A phenylalanine on a helix anchors the site considered here, on a glutathione peroxidase from Pseudomonadota. The binder is a nanobody. Every structure and binding effect described below is computed, not measured.

Target sequence: MKRRQFLQTCALGAVSFSLPTWAASCPLLNQTVRTLDDDKEVNLCATYGGQVVLVVNTASYCGFTPQFKGLEKLYADYQSQGFAVLGFPSNDFAQDPKDEKQIKDFCEMTYGVKFPMFAKTRVRKDDADPLFKTLATAAGGDYPSWNFHKYLIGRDGKLFGSYGSTTTPAALQPIIEKALAAHA

Starting nanobody: QVQLVESGGGLVQAGGSLRLSCAASGRTSNLIPLGWFRQAPGKERESVAAIVVEDDDTHYADSVKGRFTISRDNSKNTVYLQMNSLKPEDTAVYYCAALEERGAGSGSLKLYWGQGTQVTVSS

Predicted complex (target, then binder):
């Protein structure tokens, strides 16, 4: 394992960690992905390791849809307890290509999602990008079958659960609390 | 099926005001926002304003903020666009639009259009 680093300095300077005990415990999140807004590379383990993480293949960029609103509420309510929501937009389940530009434009005018969003991602079994292939494999082959499939990863970096599109963000609240209470 | 009917377009002098109306009818239970697009001659259709049906939260394109106000009649699926301080660059066909989420919570989206109403702002 394991890169043992020096003691975490309290401080100072950015988020540099000396993380002696948990830095290598990212069985599912050791993936580098690009951010949506500024196209930067982020290693998810380096950024979110040790947190409870909800990975979601989202619909387009429509922040005012009910599931986006629910995900924002979960993020707001639990982020200070070590919870993150990671959104991965996907076109794999788009249904009306005729108006896609206008739908995107309308949604972006109202878009106010506060949790991290990443570059457009393929999620279906036939051609899933590495993160979703890894998560679905860990979930026993449970690939997204529609928008808003959710993978919950515990503080230990292991899969806590895989939830289909009809499991609302509100229904996840007690499950997230259980994951937050669990030890790494 | 959703049907959208606009009214209130016309000719107005620069600096004037105009109020557009859009009535939505049919199967409206899954509508998320109602709003307005516009298309000037030779230009692409662009979003102007939206109101989220659930909580009346309003949103505007930067080019119209402070001048246009979208509102909804609580007793009807009708939205209004109050357009104040009109400029010649606001000249366009204005389209009512409604965004429906098909399969509640699925994120699958469909956009419905009205026939459009002409707004002409003379200098």
């Amino acid at each position: 394992m394991k890169r043992r680093q020096f003691l975490q300095t309290c401080a100072l300077g950015a988020v540099s960690f000396s993380l002696p005990t948990w830095a290598a415990s990212c069985p599912l999140l050791n993936q580098t992905v690009r951010t949506l807004d500024d196209d930067k590379e982020v290693n998810l383990c380096a950024t979110y390791g040790g947190q409870v993480v909800l990975v979601v293949n989202t619909a387009s960029y429509c922040g005012f849809t009910p599931q986006f609103k629910g995900l924002e509420k979960l993020y707001a309510d639990y982020q200070s307890q070590g919870f993150a929501v990671l959104g991965f937009p996907s076109n794999d389940f788009a249904q009306d290509p005729k108006d896609e530009k206008q739908i995107k434009d309308f949604c972006e005018m109202t878009y106010g999602v506060k949790f991290p969003m990443f570059a457009k991602t393929r999620v279906r079994k036939d051609d899933a990008d590495p993160l979703f292939k890894t998560l679905a494999t860990a979930a026993g082959g449970d690939y997204p079958s529609w928008n808003f499939h959710k993978y919950l990863i515990g503080r230990d970096g292991k899969l806590f659960g895989s939830y289909g599109s009809t499991t609302t963000p509100a229904a996840l609240q007690p499950i997230i609390e259980k994951a937050l209470a669990a030890h790494a | 099926q959703v049907q959208l009917v606009e009214s209130g377009g016309g000719l107005v002098q620069a600096g004037g005001s105009l109020r557009l109306s859009c009535a939505a009818s049919g199967r409206t239970s899954n509508l998320i926002p109602l709003g307005w697009f516009r298309q000037a001659p030779g230009k692409e259709r662009e979003s102007v304003a939206a109101i989220v049906v659930e909580d009346d939260d309003t949103h505007y394109a930067d080019s119209v903020k402070g001048r246009f106000t979208i509102s909804r009649d609580n007793s009807k699926n009708t939205v209004y666009l109050q357009m104040n301080s009109l400029k010649p660059e606001d000249t366009a066909v204005y389209y009512c639009a409604a965004l429906e989420e098909r399969g509640a919570g699925s994120g699958s989206l469909k956009l419905y259009w009205g026939q459009g109403t002409q707004v002409t702002v003379s200098s």

Numbering is sequential along each chain, not by an antibody scheme. The helical phenylalanine is target Phe106, which forms a hydrophobic patch with target Phe64 and Ile103. All three CDRs and part of the framework cover this patch, while CDR3 also reaches a target loop bearing Trp146 and Asn147. Each variant is made from the template, meaning the best design so far.

## Variant 1: Pro33Gly, Leu109Gly, Leu111Ile

In CDR1, Pro33 rests on target Phe64 and Phe106. In CDR3, Leu109 meets target Cys62 and Ile103, and Leu111 meets target Asp99, Gln102, Ile103 and Phe106. According to the prediction, this variant binds about as well as the template, which stays.

Both glycines only graze the target, and Ile111 keeps target Asp99 and Ile103. New contacts elsewhere, including binder Ala50 against target Phe64, may compensate.

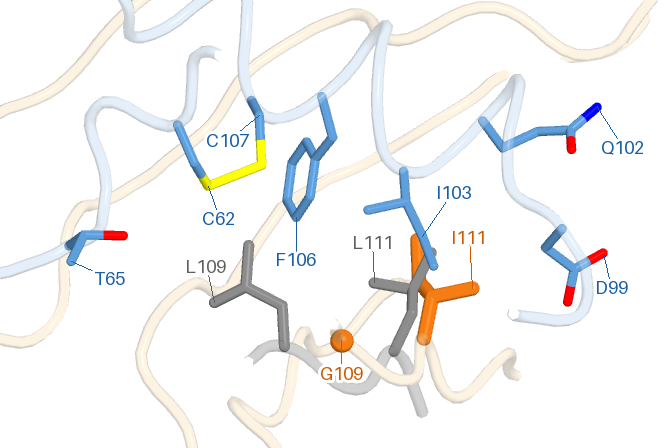
Leu111Ile and Leu109Gly near target Cys62, Ile103 and Phe106, with old side chains gray, new ones orange and target residues blue. Throughout, dashed lines are the polar contacts of just the one model drawn; the text counts only contacts that most of the models share.

## Variant 2: Leu34Ser, Ser106Tyr, Ser108Ile

Leu34 in CDR1 brushes target Phe106. Both CDR3 serines lie against target Trp146, and Ser106 makes backbone hydrogen bonds to it and to target Asn147. By the model's reckoning, this variant is a weaker binder than the template.

Tyr106 trades those bonds for contact with target Phe148, while Ile108 stays on target Trp146. Binder Ile32 and Pro33 lose their phenylalanine contacts, so either loop could be responsible.

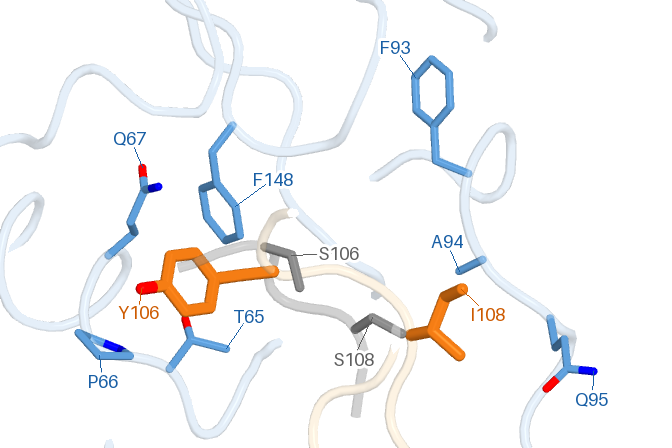
Ser106Tyr and Ser108Ile near target Gln67, Gln95 and Phe148.

## Variant 3: Leu99Tyr, Ser108Glu

Leu99 in CDR3 sits among target Phe64, Ile103 and Phe106, and Ser108 adjoins target Trp146. For this pair, predicted binding is far lower.

The model cannot place the binder reliably, so there are no new contacts to read. Tyrosine may crowd the patch, or glutamate may fit poorly beside the tryptophan.

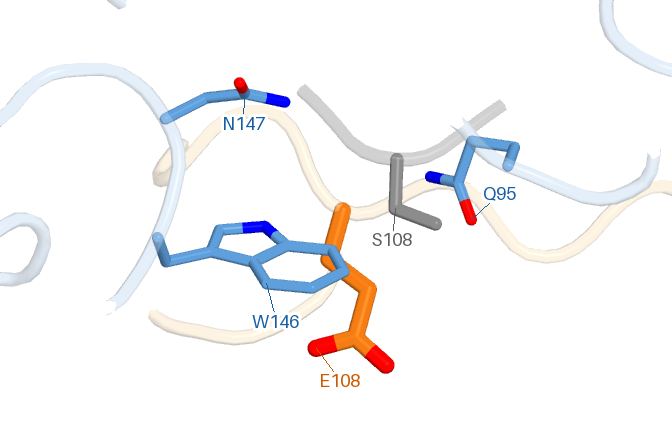
Ser108Glu near target Gln95, Trp146 and Asn147.

## Variant 4: Val52Leu, Leu99Glu, Ser106Thr

Val52 in CDR2 touches target Phe64, Leu99 occupies the hydrophobic patch, and Ser106 bonds to the target's tryptophan loop. Compared with the template, these mutations are predicted to reduce affinity sharply.

No dependable binding arrangement emerges. Burying a carboxylate among nonpolar groups is costly, making Glu99 a plausible culprit, though its effect is not isolated.

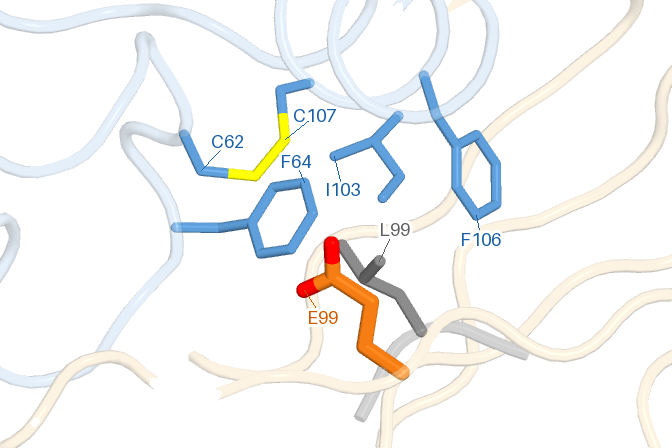
Leu99Glu, laid onto the earlier design's pose, near target Phe64, Ile103 and Phe106.

## Variant 5: Ile32Leu, Pro33Ile

Both CDR1 residues lean on target Phe64, and Pro33 also meets target Phe106. According to the prediction, this variant binds better than the template, and it becomes the new one.

Leu32 now contacts target Thr65, and Ile33 contacts target Phe106 and Thr110. Binder Ala97 also reaches target Phe106. This redistributed packing may outweigh a lost salt bridge between binder Asp55 and target Lys69.

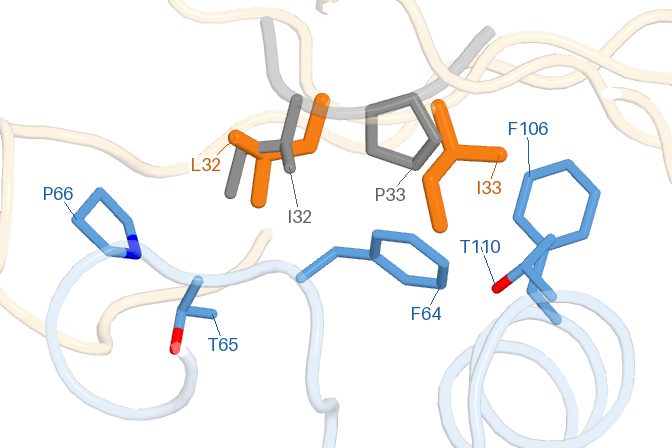
Pro33Ile and Ile32Leu near target Phe64, Thr65, Phe106 and Thr110.

## Variant 6: Val52Tyr, His59Ser

Val52 adjoins target Phe64. His59, also in CDR2, covers target Met109 and Thr110 and hydrogen-bonds to the latter's backbone. By the model's reckoning, this variant is a weaker binder than the template.

Tyr52 spans target Phe64, Pro66 and Lys69, but Ser59 keeps only target Met109. Losing the hold on the threonine may cost more than the tyrosine adds.

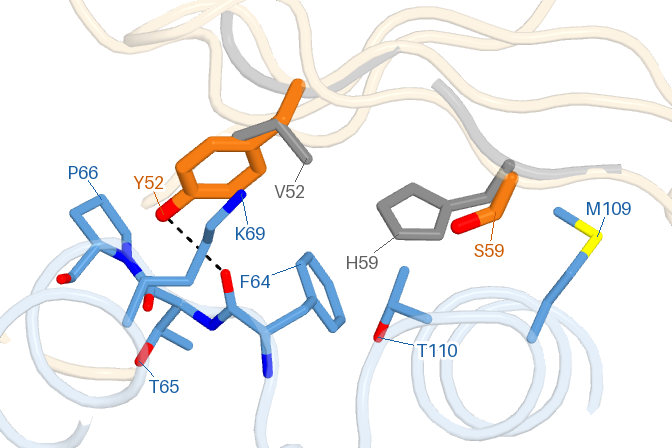
Val52Tyr and His59Ser near target Phe64, Lys69, Met109 and Thr110, with the old binder laid onto the new pose.

## Variant 7: Leu99Lys, Leu109Tyr, Leu111Gly

All three leucines touch target Ile103, and Leu99 and Leu111 also meet target Phe106. For these mutations, computed binding is far lower.

The binder's position becomes uncertain. Adding a charge, adding a ring and removing a side chain probably dismantle the hydrophobic cluster.

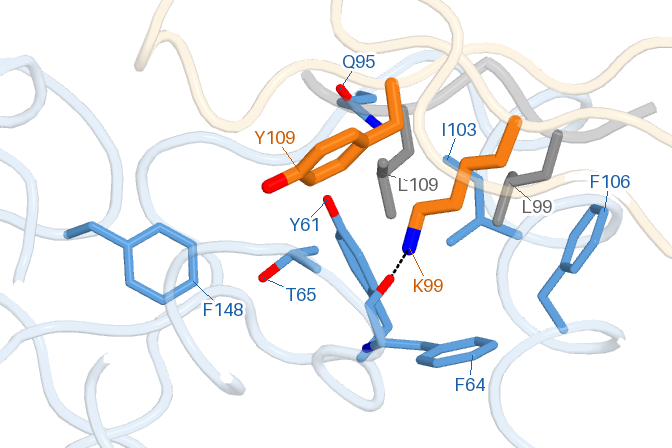
Leu109Tyr and Leu99Lys near target Phe64, Ile103 and Phe106.

## Variant 8: His59Val, Gly105Ser, Gly107Leu

His59 holds target Met109 and Thr110. In CDR3, Gly105 makes a backbone hydrogen bond to target Gln67, while Gly107 skims the target around Gln95 and Asn147. Compared with the template, this set is predicted to reduce affinity.

Leu107 gains a backbone bond to target Gln95 and contacts with target Trp146 and Asn147. However, binder positions 59, 105 and 106 each lose hydrogen bonding, which may outweigh those gains.

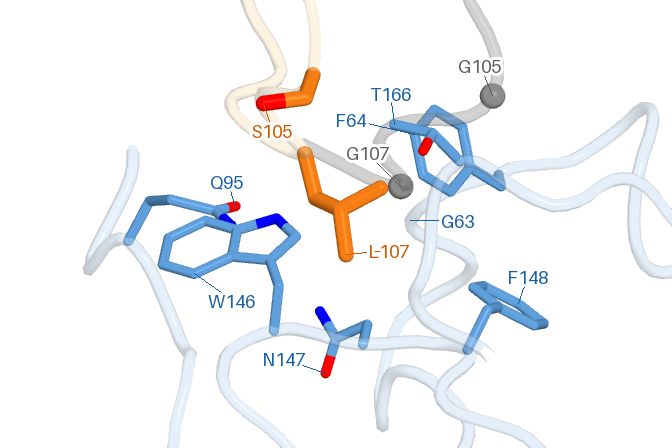
Gly107Leu and Gly105Ser near target Gln95, Trp146 and Asn147.

## Variant 9: Gly35Leu, Glu101Tyr, Leu109Gly

Gly35 in CDR1 lightly touches target Phe106. In CDR3, Glu101 meets target Thr65 and Leu109 meets target Ile103. According to the prediction, this variant binds far worse than the template.

Leu35 presses against target Phe106, but Tyr101 finds no lasting partner, Gly109 scarcely reaches the target, and binder His59 loses its hydrogen bond. Added bulk at position 35 may displace the binder as CDR3 loosens.

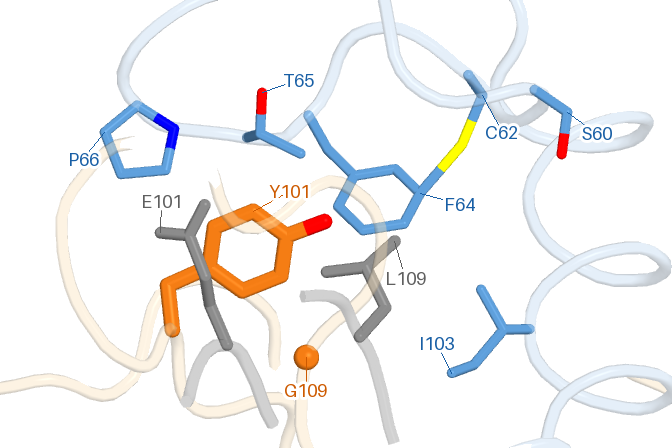
Leu109Gly and Glu101Tyr near target Cys62, Thr65 and Ile103.

## Variant 10: Ile33Ala, Leu99Met

Ile33 lies on target Phe106 and Thr110, and Leu99 on target Ile103 and Phe106. By the model's reckoning, this variant is a stronger binder, and it takes over as the template.

Ala33 and Met99 both touch target Phe64 as well as Phe106, and Met99 keeps target Ile103. Binder Leu32 also reaches target Phe64, and framework Ser47 hydrogen-bonds to target Asp105. A small residue beside a flexible methionine may accommodate both rings better.

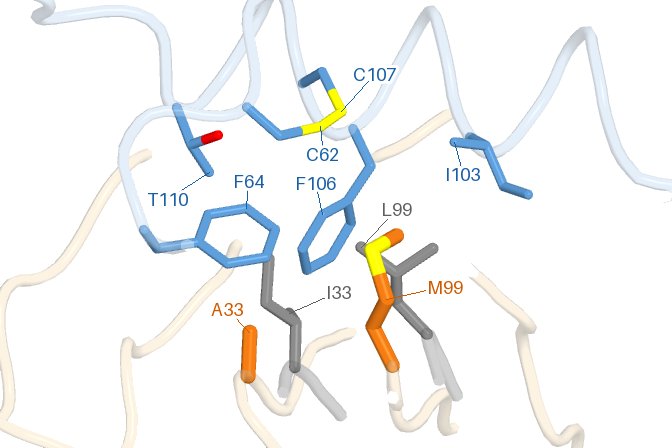
Leu99Met and Ile33Ala near target Phe64, Ile103 and Phe106.

## Variant 11: Arg102Tyr, Ser106Glu

Arg102 in CDR3 grazes target Asp96, and Ser106 makes backbone bonds to target Trp146 and Asn147. For this pair, modelled binding is lower.

Tyr102 has no consistent contact, while Glu106 keeps the bonds and adds contacts with target Gln67 and Phe148. Binder Leu109 leaves target Thr65, but the contacts do not clearly explain the decline.

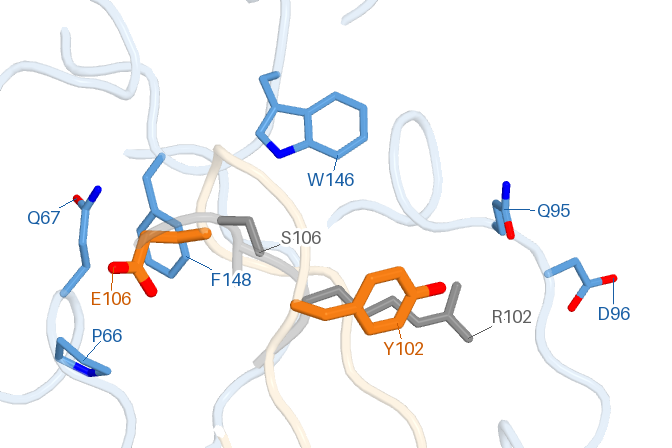
Ser106Glu and Arg102Tyr near target Gln67, Asp96, Trp146 and Phe148.

## Variant 12: Ser106Val, Gly107Ser

Ser106 bonds to the target's tryptophan loop, and Gly107 brushes target Ala59, Asn147 and Phe148. Compared with the template, the pair is predicted to reduce affinity greatly.

Val106 rests on target Trp146 without the backbone bonds, and Ser107 just reaches target Gln95. Binder Gly105 also loses its bond to target Gln67. A branched side chain and the loss of glycine may prevent the turn these bonds require.

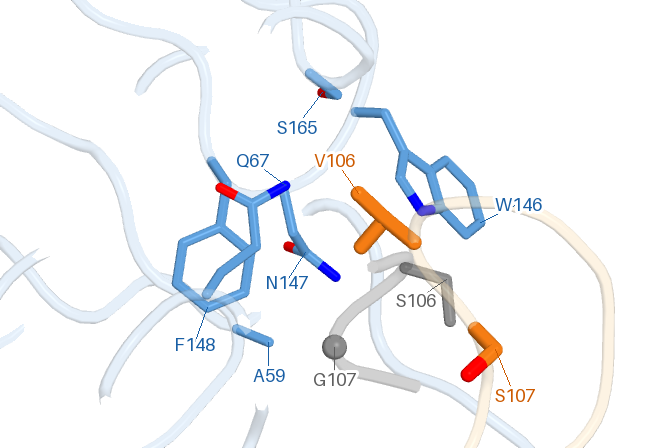
Ser106Val and Gly107Ser near target Gln67, Trp146 and Asn147.

## Variant 13: Leu34Met, Gly103Arg, Ala104Pro

Leu34 makes marginal contact with target Phe106, while Gly103 and Ala104 in CDR3 have no regular target partner. According to the prediction, this variant binds much like the template, which is kept.

Met34 remains marginal, Arg103 skims target Trp146, and Pro104 stays unengaged. Although binder Arg102 settles against target Asp96, the mutated positions seem too peripheral to matter much.

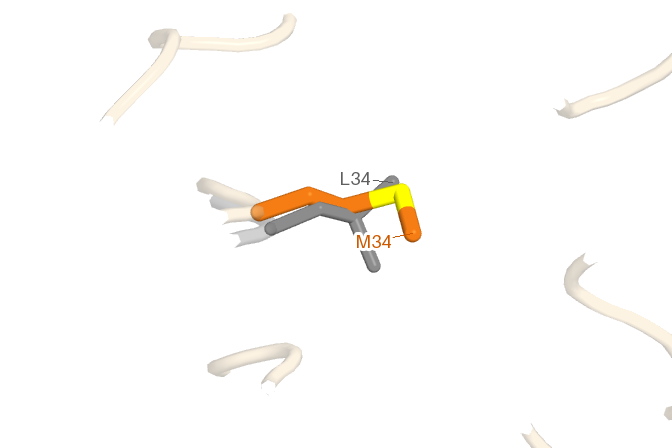
Leu34Met, with no target residue close enough to be drawn.

## Variant 14: Gly35Thr, Leu109Asn

Gly35 just reaches target Phe106, and Leu109 nestles against target Cys62, Thr65 and Ile103. By the model's reckoning, this variant is a much weaker binder than the template.

Thr35 has no stable contact, and Asn109 only brushes target Phe64 and Asp96. The binder shifts, pulling its Leu32 off target Phe64 and its Phe37 off target Phe106. A polar amide in the patch, crowding at position 35, or both could be responsible.

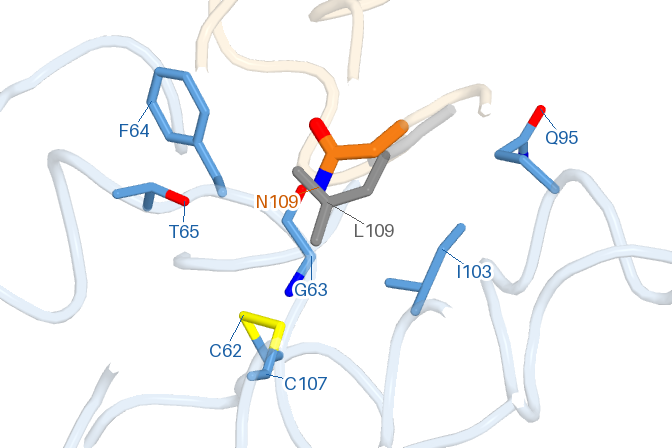
Leu109Asn near target Cys62, Phe64, Thr65 and Ile103.

## Variant 15: His59Gln, Ser108Pro, Leu111Phe

His59 covers target Met109 and Thr110, Ser108 lightly touches the target's tryptophan loop, and Leu111 meets target Asp99, Gln102 and Ile103. For this set, predicted binding is far lower.

Gln59 keeps the same partners, Pro108 meets target Trp146, and Phe111 trades target Asp99 for Phe106. However, binder Met99 loses target Ile103, and binder Gly105 loses its bond to target Gln67. The rigid proline or the larger ring may distort CDR3.

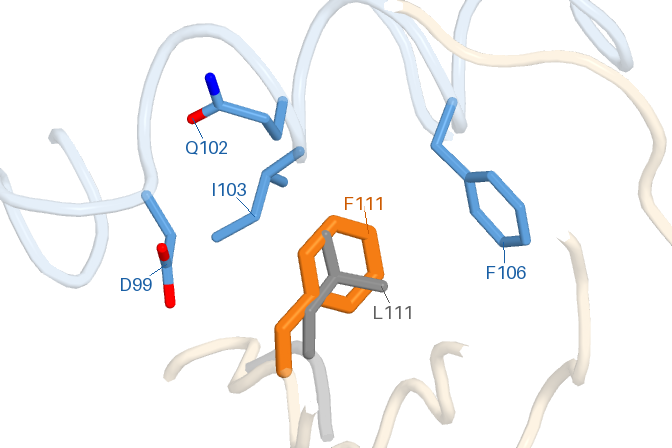
Leu111Phe near target Asp99, Gln102, Ile103 and Phe106.

## Variant 16: Leu34Met, Val52Leu, Ser108Leu

Leu34 grazes target Phe106, Val52 rests on target Phe64, and Ser108 skims target Gln95, Trp146 and Asn147. Compared with the template, these mutations are predicted to enhance affinity, and all are carried forward.

Met34 stays peripheral, Leu52 keeps target Phe64, and Leu108 lies against target Trp146. Binder Ser106 swaps its bond to that tryptophan for packing, and binder Leu109 gains target Phe64. Fuller nonpolar cover of both rings is a likely reason, though no single mutation can be credited.

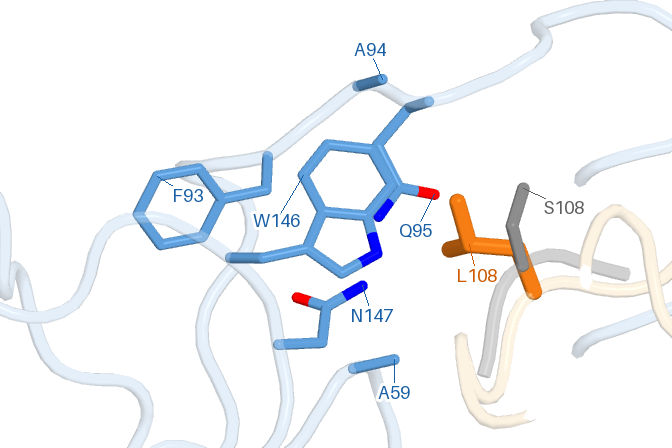
Ser108Leu near target Gln95, Trp146 and Asn147.

## What the target wants

Variant 16 is the best design overall and is predicted to bind far better than the start, with a confidently modelled interface. It carries Ile32Leu, Pro33Ala, Leu34Met, Val52Leu, Leu99Met and Ser108Leu.

Final nanobody: QVQLVESGGGLVQAGGSLRLSCAASGRTSNLLAMGWFRQAPGKERESVAAILVEDDDTHYADSVKGRFTISRDNSKNTVYLQMNSLKPEDTAVYYCAAMEERGAGSGLLKLYWGQGTQVTVSS

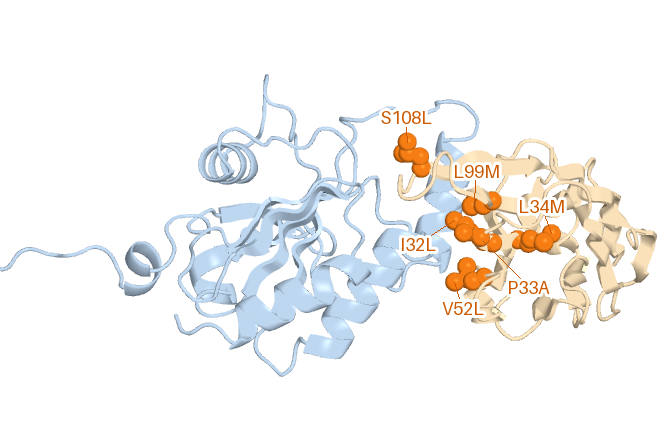
The final complex, with the target pale blue, the binder pale orange and side chains that differ from the start as orange spheres.

The predictions favor a nonpolar surface over target Phe64, Ile103 and Phe106. The binder supplies it with leucines at 32, 52, 109 and 111, small alanines at 33 and 50, flexible Met99 and framework Phe37. At target Trp146, they favor binder Leu108 beside a compact Gly105, Ser106, Gly107 turn that makes backbone bonds to target Gln67 and Asn147.

The rim suits polar side chains. Binder Glu44 and Asp55 pair with target Lys101 and Lys69, binder Ser47 and Trp113 hydrogen-bond to target Asp105 and Asp99, and binder His59 covers target Met109 and Thr110.

Because the mutations come in groups, the cautions are inferences. The predictions disfavor charge or an aromatic ring at binder position 99, polar residues at 109, and glycine or phenylalanine at 111. They also disfavor replacing His59 or enlarging Gly35, Ser106 or Gly107, even when the new side chain gains contacts of its own.